Student: Which surface of the bacterial D-alanyl carrier protein does this antibody Fv cover? These are the sequences.

Target: MENTVLEILEDICGTDEFKEDLDINLFDAGLLDSLGSIEILLELEERLGIKLQPTELERSDIETPNNLIAFLKKKGF

Starting design: VH: QVQLVQSGAEVKKPGSSVKVSCKTSGGSSDRRFINWVRQAPGQGPEWMGRVYPFLGITNYAQKFQGRITITADKSTSTAYMELSSLTSEDTAIYYCARAAGRSARSTLDYWGQGTLVTVSS VL: QSVLTQPPSASGTPGQRVTISCSGSSSNIGSSIVNWYQHLPGTAPKLLMSSNRNRISGVPARFSGSKSGTSASLAISGLRSEDEADYYCASYDSSLEAWVFGGGTKLTVL

Co-folded model of the target and the binder:
């Protein structure tokens, strides 16, 4: 699961540089915006079968790779 | 192996329009912003606008608002930039460039070879 | 005038280290990433560095990038004749909601 989430983030952000620091804030670094956030949710459904509505997440849940992984683990994934 | 291939050079008269094409080969750009950037002689590059082909979302630099139209044809993997009401100040090399990710702010990783547009009376 | 400021030229001899500076503002370099491009006239610009210092696959290790505050730098060590090119910095400007560029630096290898 974690490796697939990192692959999704690489595809959405267009870089793998965050793999050197999984606590980097993707919004502050200019790697993610609102469209990219929606695309993350679509890829989670397509690649992992994880269905999340945008209202089930806050920006802080997706702003770092570690936060997203932790959020998904808390949801039982 | 992704390449952006642009249409050929054009010579235009003042007051006319030009439409430059940008075709993606070796991959897909449907879910990538295609950006247009020009560079006039002796000047740095200037961002003109972008399109997200999958949703048809466009954004234009304020300087070009009203004279620029950027479109995409997903069936041919081709984006187009049309600039109207040309003046000699529009003489430049016009580039298309693809965003590496699915954000408007994603790095522009692949660029076309450029299209020289010359506007002369 | 380019939004980002670069020296118009730089030079070095083979084997030397050269640096190319790029100066911006809080609305671009200060709050967003910096990318570097190598450009040979008649060809497509080539992305060298993304996200300040991430070297693109296939780019020699002698290219490195850094960012501090509202400024960025591209360094080329072990200079070679094939490094002779135009170099551009770029960043996303949040106030303009646009990509902004430097005016370019023509690197000459003597």
């Amino acid at each position: 699961m974690e490796n697939t989430v990192l692959e999704i983030l690489e595809d959405i952000c267009g870089t793998d540089e965050f793999k050197e620091d999984l606590d980097i804030n993707l919004f502050d670094a200019g790697l993610l915006d609102s469209l990219g956030s929606i695309e993350i949710l679509l890829e989670l459904e397509e690649r992992l079968g994880i269905k999340l509505q945008p209202t089930e997440l806050e920006r802080s849940d997706i702003e770092t790779p570690n936060n997203l992984i932790a959020f998904l683990k808390k949801k039982g994934f | 192996q992704v390449q952006l291939v642009q249409s050929g050079a054009e010579v235009k008269k003042p007051g006319s329009s030009v439409k430059v094409s940008c075709k993606t080969s070796g991959g897909s750009s449907d879910r990538r912003f295609i950006n247009w950037v020009r560079q006039a002689p002796g000047q740095g590059p200037e961002w003109m606008g972008r399109v997200y082909p999958f949703l048809g979302i466009t954004n234009y630099a304020q300087k070009f608002q009203g004279r620029i139209t950027i479109t995409a044809d997903k069936s041919t993997s081709t984006a187009y930039m049309e600039l109207s009401s040309l003046t000699s100040e529009d003489t430049a090399i016009y580039y298309c460039a693809r965003a590496a990710g699915r954000s408007a702010r994603s790095t522009l990783d692949y660029w076309g070879q450029g299209t020289l547009v010359t506007v002369s009376s | 005038q380019s939004v980002l400021t670069q020296p118009p030229s730089a030079s070095g001899t083979p084997g030397q280290r050269v640096t190319i500076s790029c100066s911006g503002s809080s609305s671009n370099i200060g709050s967003s990433i910096v990318n570097w491009y190598q450009h040979l006239p008649g060809t497509a610009p080539k992305l060298l560095m993304s996200s300040n210092r991430n070297r693109i696959s296939g780019v020699p290790a002698r290219f490195s990038g850094s960012k501090s505050g509202t400024s960025a730098s591209l360094a080329i060590s072990g200079l070679r004749s094939e490094d002779e090119a135009d170099y551009y910095c770029a960043s996303y400007d949040s106030s303009l909601e646009a990509w902004v560029f430097g005016g370019g630096t023509k690197l000459t290898v003597l």

Tutor: It covers an acidic patch of helices and loops, including the target's E17, D33, E39 and E43, with hydrophobic I12 and L35 among them. Numbering runs sequentially along each chain. Every structure and effect here is predicted, and none comes from a binding measurement.

Student: We begin with that design as the template, the best so far. What does the first step, VH A100H with VL I33L, do?

Tutor: VH A100, in CDR-H3, rests against target G14, while VL I33, in CDR-L1, grazes target A29. Predicted binding is reduced, and the pair is dropped. The complex has no reliable placement, so new contacts can't be read. Histidine may be too bulky so near the target's backbone, but the swaps aren't separated.

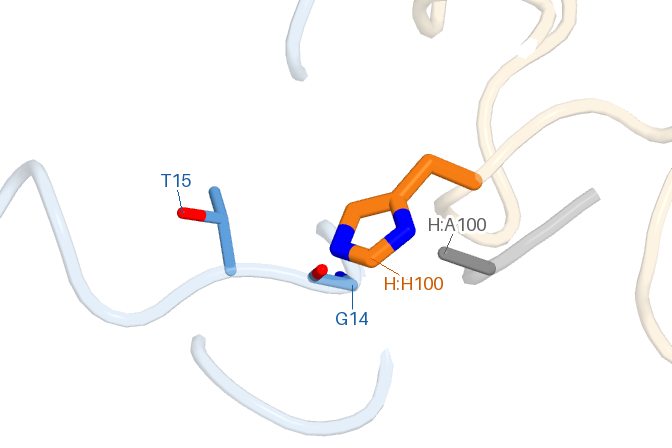
VH A100H near target G14 and T15, with the old side chain gray, the new one orange and target residues blue. These views use one predicted model apiece and draw its polar contacts as dashes; the text follows the consensus of the predictions, so the two can differ.

Student: What about VH S106R?

Tutor: This CDR-H3 serine brushes target I12 and C13. With arginine, predicted binding is reduced and the binding mode becomes uncertain. Positive charge might seem suited to an acidic target, but these neighbors are uncharged, and a long side chain may not fit.

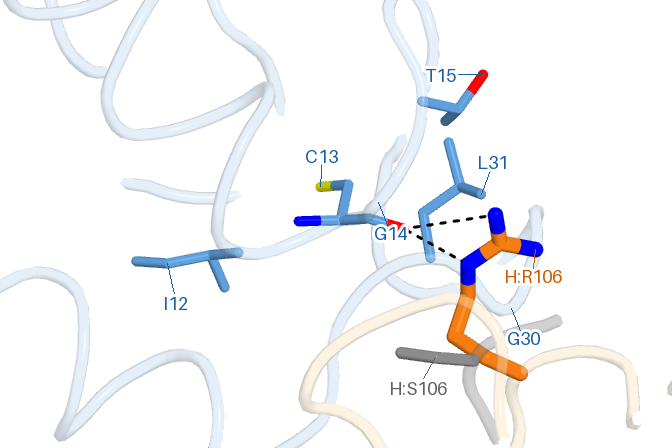
VH S106R with target I12, C13, G14, T15, G30 and L31.

Student: And VH A104S, in the same loop?

Tutor: The backbone of VH A104 hydrogen-bonds to target D33. Predicted binding is essentially unchanged, so alanine stays. Serine keeps that bond and adds one from its hydroxyl to D33. Elsewhere, VH R31 gains a salt bridge to target E46, and VH S103 bonds to the backbone of target L31. The extra contacts may only repay the cost of taking polar groups out of water.

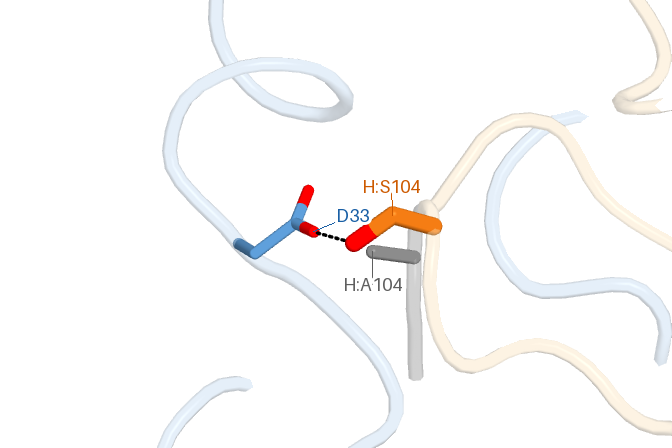
VH A104S beside target D33.

Student: How does VH R31L fare?

Tutor: VH R31, in CDR-H1, forms a salt bridge with target E39. The swap reduces predicted binding, leaving no trustworthy arrangement of the complex. Leucine can't pair with a carboxylate, so the lost charge is a likely cause.

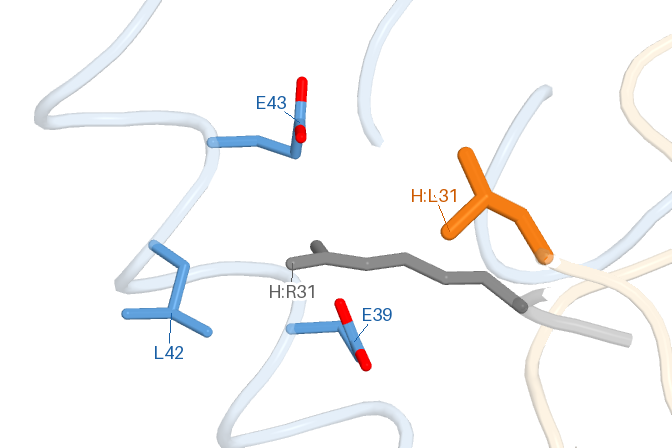
VH R31L with target E39, L42 and E43.

Student: What happens with VH R102G?

Tutor: This CDR-H3 arginine lies against target I12, E39 and E43, makes salt bridges with both glutamates, and shares a backbone-to-backbone hydrogen bond with I12. Predicted binding is reduced, with no dependable docking geometry. Glycine gives up the charge and the side-chain packing, and may also loosen the loop.

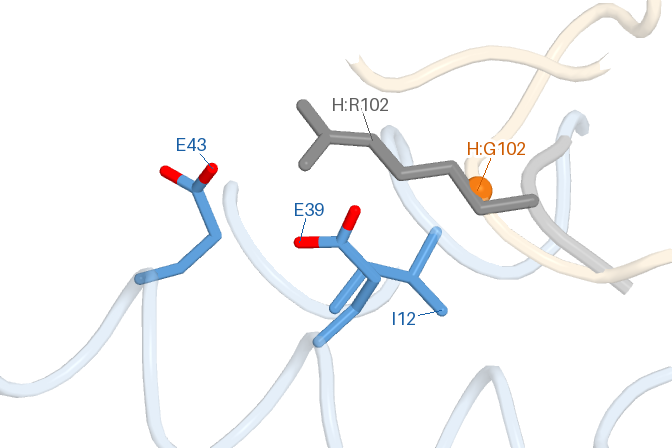
VH R102G with target I12, E39 and E43.

Student: Suppose the step is VH R102Q/S103T.

Tutor: Besides those arginine contacts, it involves VH S103, which sits against target D33 and hydrogen-bonds to its side chain and backbone. The pair reduces predicted binding, and the Fv's position is unresolved. Glutamine is neutral and threonine's added methyl could crowd D33, so either may be responsible.

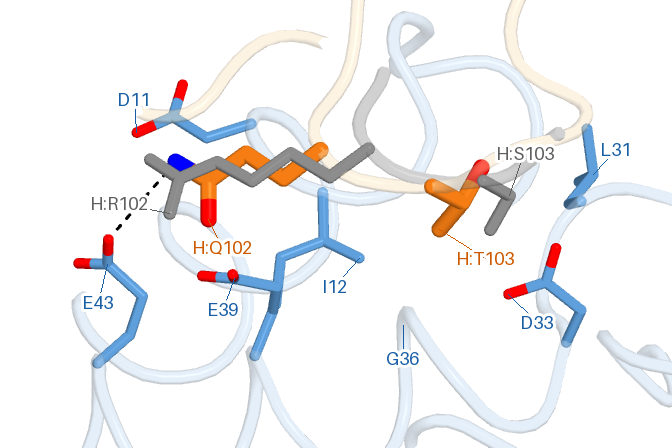
VH R102Q/S103T with target residues including I12, D33, E39 and E43.

Student: What does VH A100D do?

Tutor: It replaces the alanine lying against target G14. Predicted binding is reduced here, again without a credible pose. Aspartate brings negative charge toward an acidic surface, and, like histidine, it is larger and more polar than alanine. I infer a snug spot that suits a small side chain.

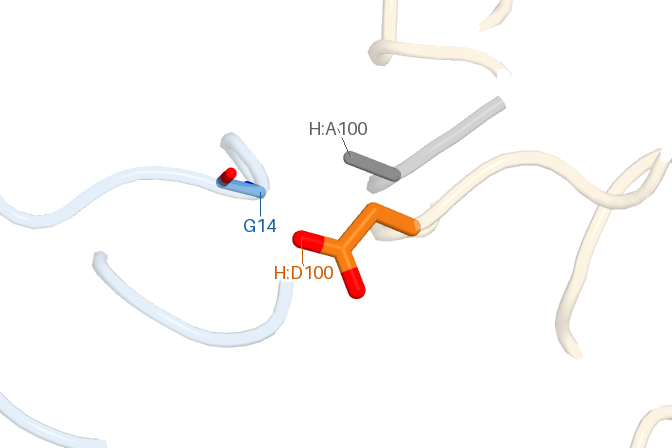
VH A100D beside target G14.

Student: How about VL S51K?

Tutor: VL S51, in CDR-L2, hydrogen-bonds to target E17. Lysine reduces predicted binding, and the complex is too uncertain to show contacts. A salt bridge is possible in principle, but lysine may overshoot a partner that serine already reaches.

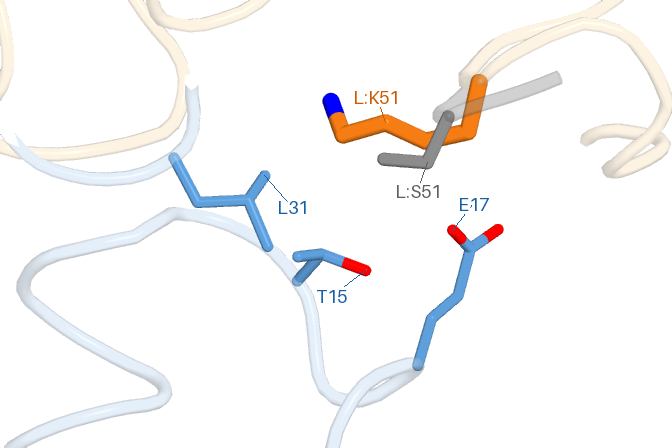
VL S51K with target T15, E17 and L31.

Student: And VL N54R, in that same loop?

Tutor: The asparagine leans on target E17. Predicted binding is improved, and this design becomes the template. Arginine keeps the E17 contact, lies along target D16 and forms a salt bridge with it, and hydrogen-bonds to target T15. VH R105 also settles against target G30. Arginine's length and charge probably let it use an acidic group that asparagine leaves free.

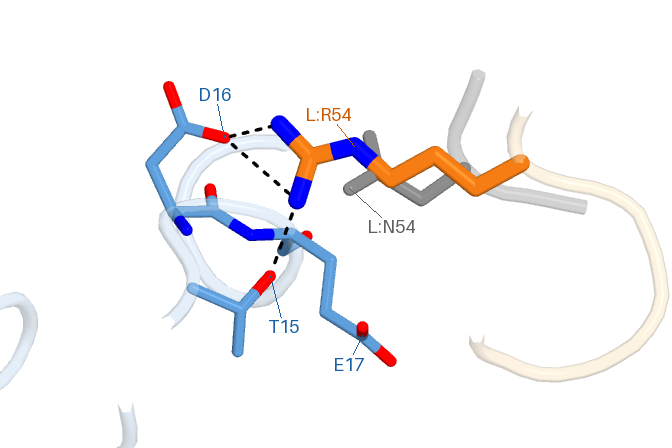
VL N54R with target T15, D16 and E17.

Student: On that template, what comes of VH R102M with VL R54T?

Tutor: Both arginines carry salt bridges, VH R102 to target E39 and E43, and VL R54 to target D16. Replacing them reduces predicted binding. Methionine preserves the packing on I12, E39 and E43, and its backbone bonds to target D11 as well as I12, while threonine only skims E17. VH R31 picks up target E46, but VH S103 loses a hydrogen bond to D33. Packing seems a poor substitute for the charge pairs, though neither swap is isolated.

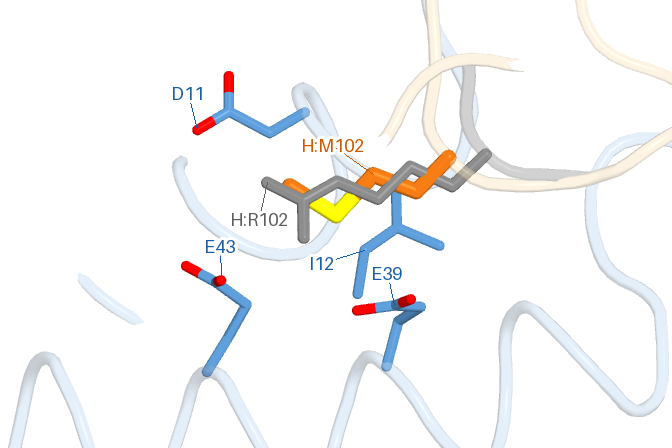
VH R102M with target D11, I12, E39 and E43.

Student: What about VH R105G with VL R54Y?

Tutor: VH R105, in CDR-H3, rests on target G30, and VL R54 engages target T15, D16 and E17. Predicted binding comes out about unchanged, so the template keeps both arginines. Glycine has only glancing contact with G30 and D33, while VH S103 packs against D33. Tyrosine hydrogen-bonds to D16 and lies on E17. A long neutral side chain may therefore serve at VL 54, unless the glycine is offsetting a loss.

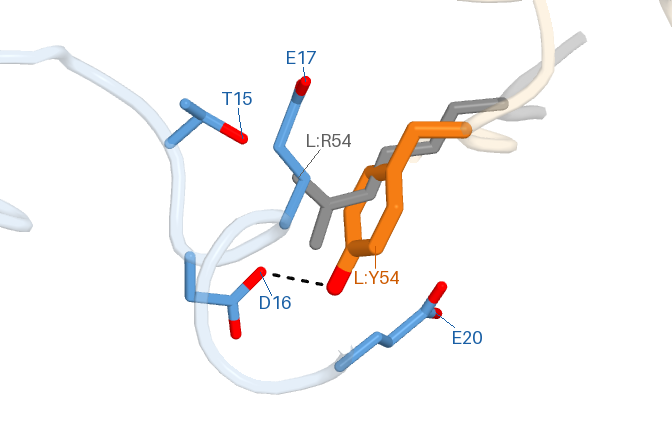
VL R54Y with target T15, D16, E17 and E20.

Student: What does VH R102K do?

Tutor: The arginine bridges target E39 and E43 and holds I12 through packing and a backbone bond. On this template, predicted binding is reduced, and arginine stays. Lysine retains the I12 contacts and still touches E39, but its salt bridges go to D11 and E43. VL R53 gains a bridge to target E20, while VL R54 loses its bond to T15. Losing the E39 bridge may matter, though these trades don't clearly explain the result.

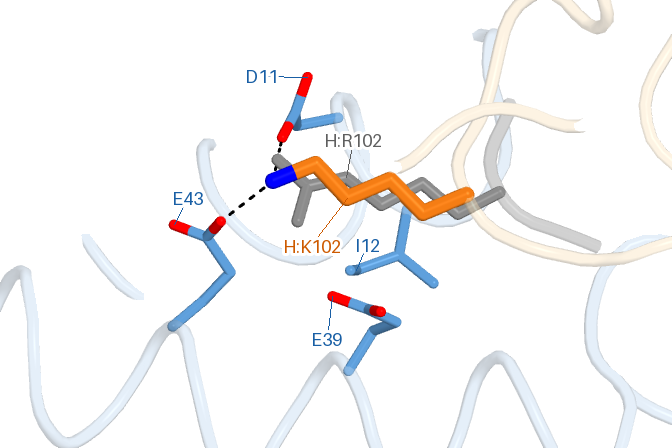
VH R102K with target D11, I12, E39 and E43.

Student: And VH I57P together with VL R54K?

Tutor: VH I57, in CDR-H2, lightly touches target L35, and VL R54 spans target T15 to E17. Predicted binding is greatly reduced. Proline makes no lasting contact, and lysine keeps only the D16 salt bridge, without arginine's packing or T15 bond. Proline may also distort CDR-H2, but I can't divide the loss between them.

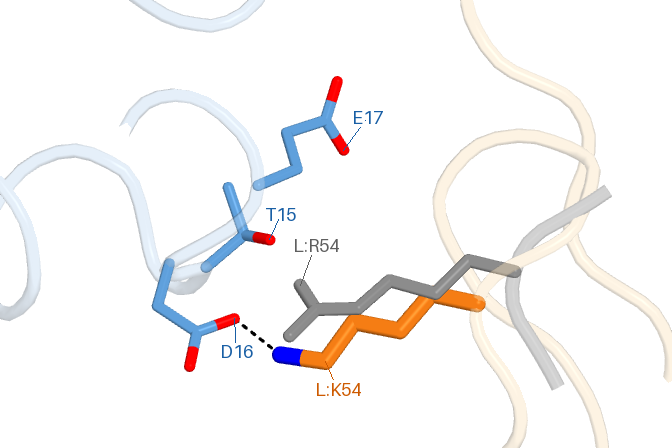
VL R54K with target T15, D16 and E17.

Student: What about VL R54S alone?

Tutor: It removes the arginine that pairs with target D16 and contacts T15 and E17. The result is reduced predicted binding. Serine hydrogen-bonds to E17 and leaves D16 unengaged, which supports the idea that reach matters at this position.

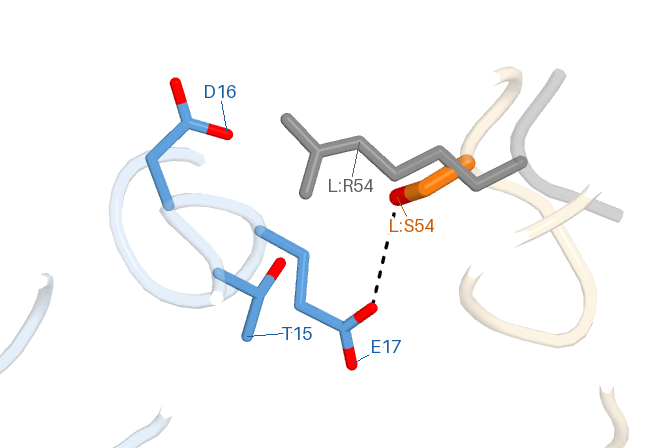
VL R54S with target T15, D16 and E17.

Student: How does VH L55F with VL I33L fare?

Tutor: VH L55, in CDR-H2, just reaches target L35, and VL I33 grazes target A29. Together the swaps improve predicted binding, and both enter the template. Phenylalanine packs properly against L35, while leucine makes light contact with target E17, A29 and L31. The VH R105 contact with G30 and the VL R54 bond to T15 disappear. Better burial of hydrophobic L35 is a plausible reason, but neither swap is tested alone. VL I33L also appears in the first step, which makes histidine the likelier cause of that loss.

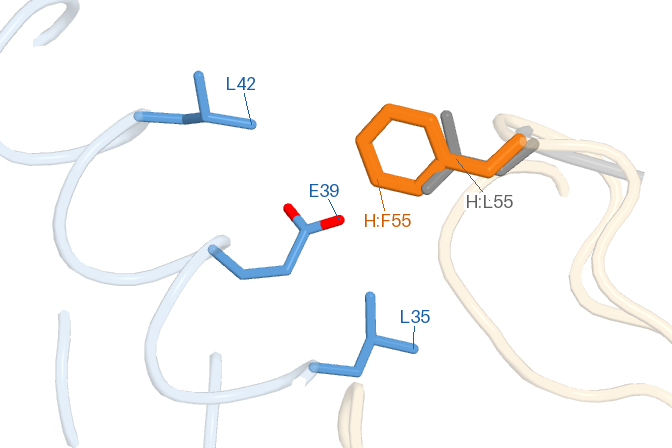
VH L55F with target L35, E39 and L42.

Student: What does VH R102K do on this template?

Tutor: The arginine still holds target I12, E39 and E43, and here it also sits near the like charge of target R47. This time predicted binding is improved, and lysine is carried forward. It keeps the I12 contacts and forms salt bridges with D11, E39 and E43, while VH R31 gains one with target E46. Unlike before, lysine adds D11 without giving up E39, and it may ease repulsion from R47. Its value evidently depends on the surrounding design.

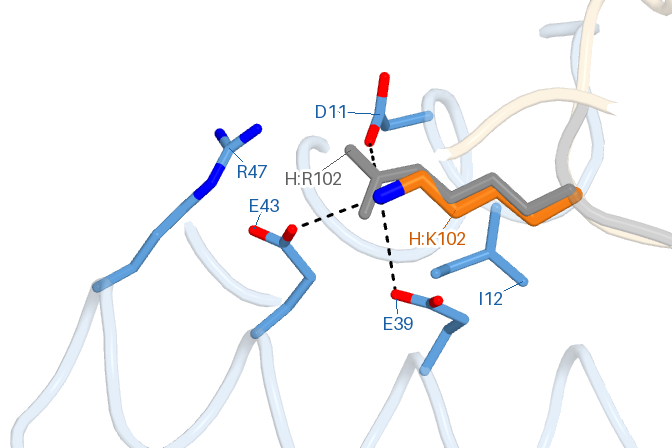
VH R102K with target D11, I12, E39, E43 and R47.

Student: Which design is best overall?

Tutor: That one, carrying VH L55F/R102K and VL I33L/N54R. Its predicted binding is greatly improved over the start, and its interface is modelled with confidence.

Final design: VH: QVQLVQSGAEVKKPGSSVKVSCKTSGGSSDRRFINWVRQAPGQGPEWMGRVYPFFGITNYAQKFQGRITITADKSTSTAYMELSSLTSEDTAIYYCARAAGKSARSTLDYWGQGTLVTVSS VL: QSVLTQPPSASGTPGQRVTISCSGSSSNIGSSLVNWYQHLPGTAPKLLMSSNRRRISGVPARFSGSKSGTSASLAISGLRSEDEADYYCASYDSSLEAWVFGGGTKLTVL

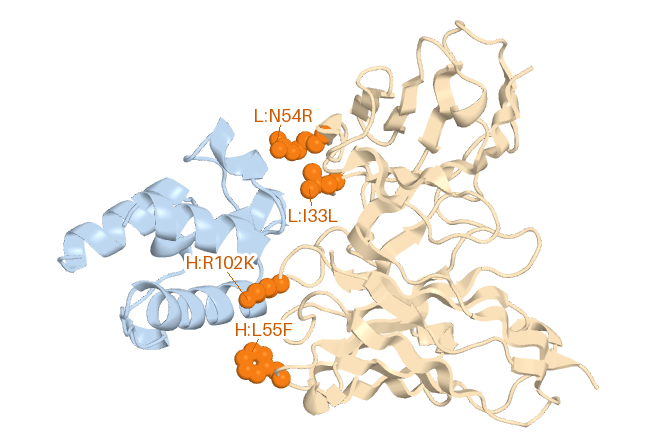
The whole final complex, with the target pale blue, the binder pale orange and side chains that differ from the start as orange spheres.

Student: So what does this target want from a binder?

Tutor: The predictions favor positive charges placed within reach of particular acidic residues. In the final model, VH K102 pairs with target D11, E39 and E43, VH R31 with E39, E43 and E46, and VH R32 with D11. Whether lysine or arginine suits VH 102 depends on context. VL 54 favors a long side chain that reaches target D16, with arginine the best supported.

Aromatic residues cover the hydrophobic part: VH F33, Y52 and F55 gather on target L35, with F55 also touching I38. Small residues suit the close approaches, namely VH A100 at target G14, VH S103 and A104 at D33, and VL S51 at E17.

The predictions argue against removing the charge at VH 31 or 102, shortening VL 54 to serine, putting larger polar residues at VH 100, and, less certainly, proline at VH 57. They also disfavor long cationic side chains at VH 106 and VL 51, so even on this acidic surface, added charge seems to help only where it fits.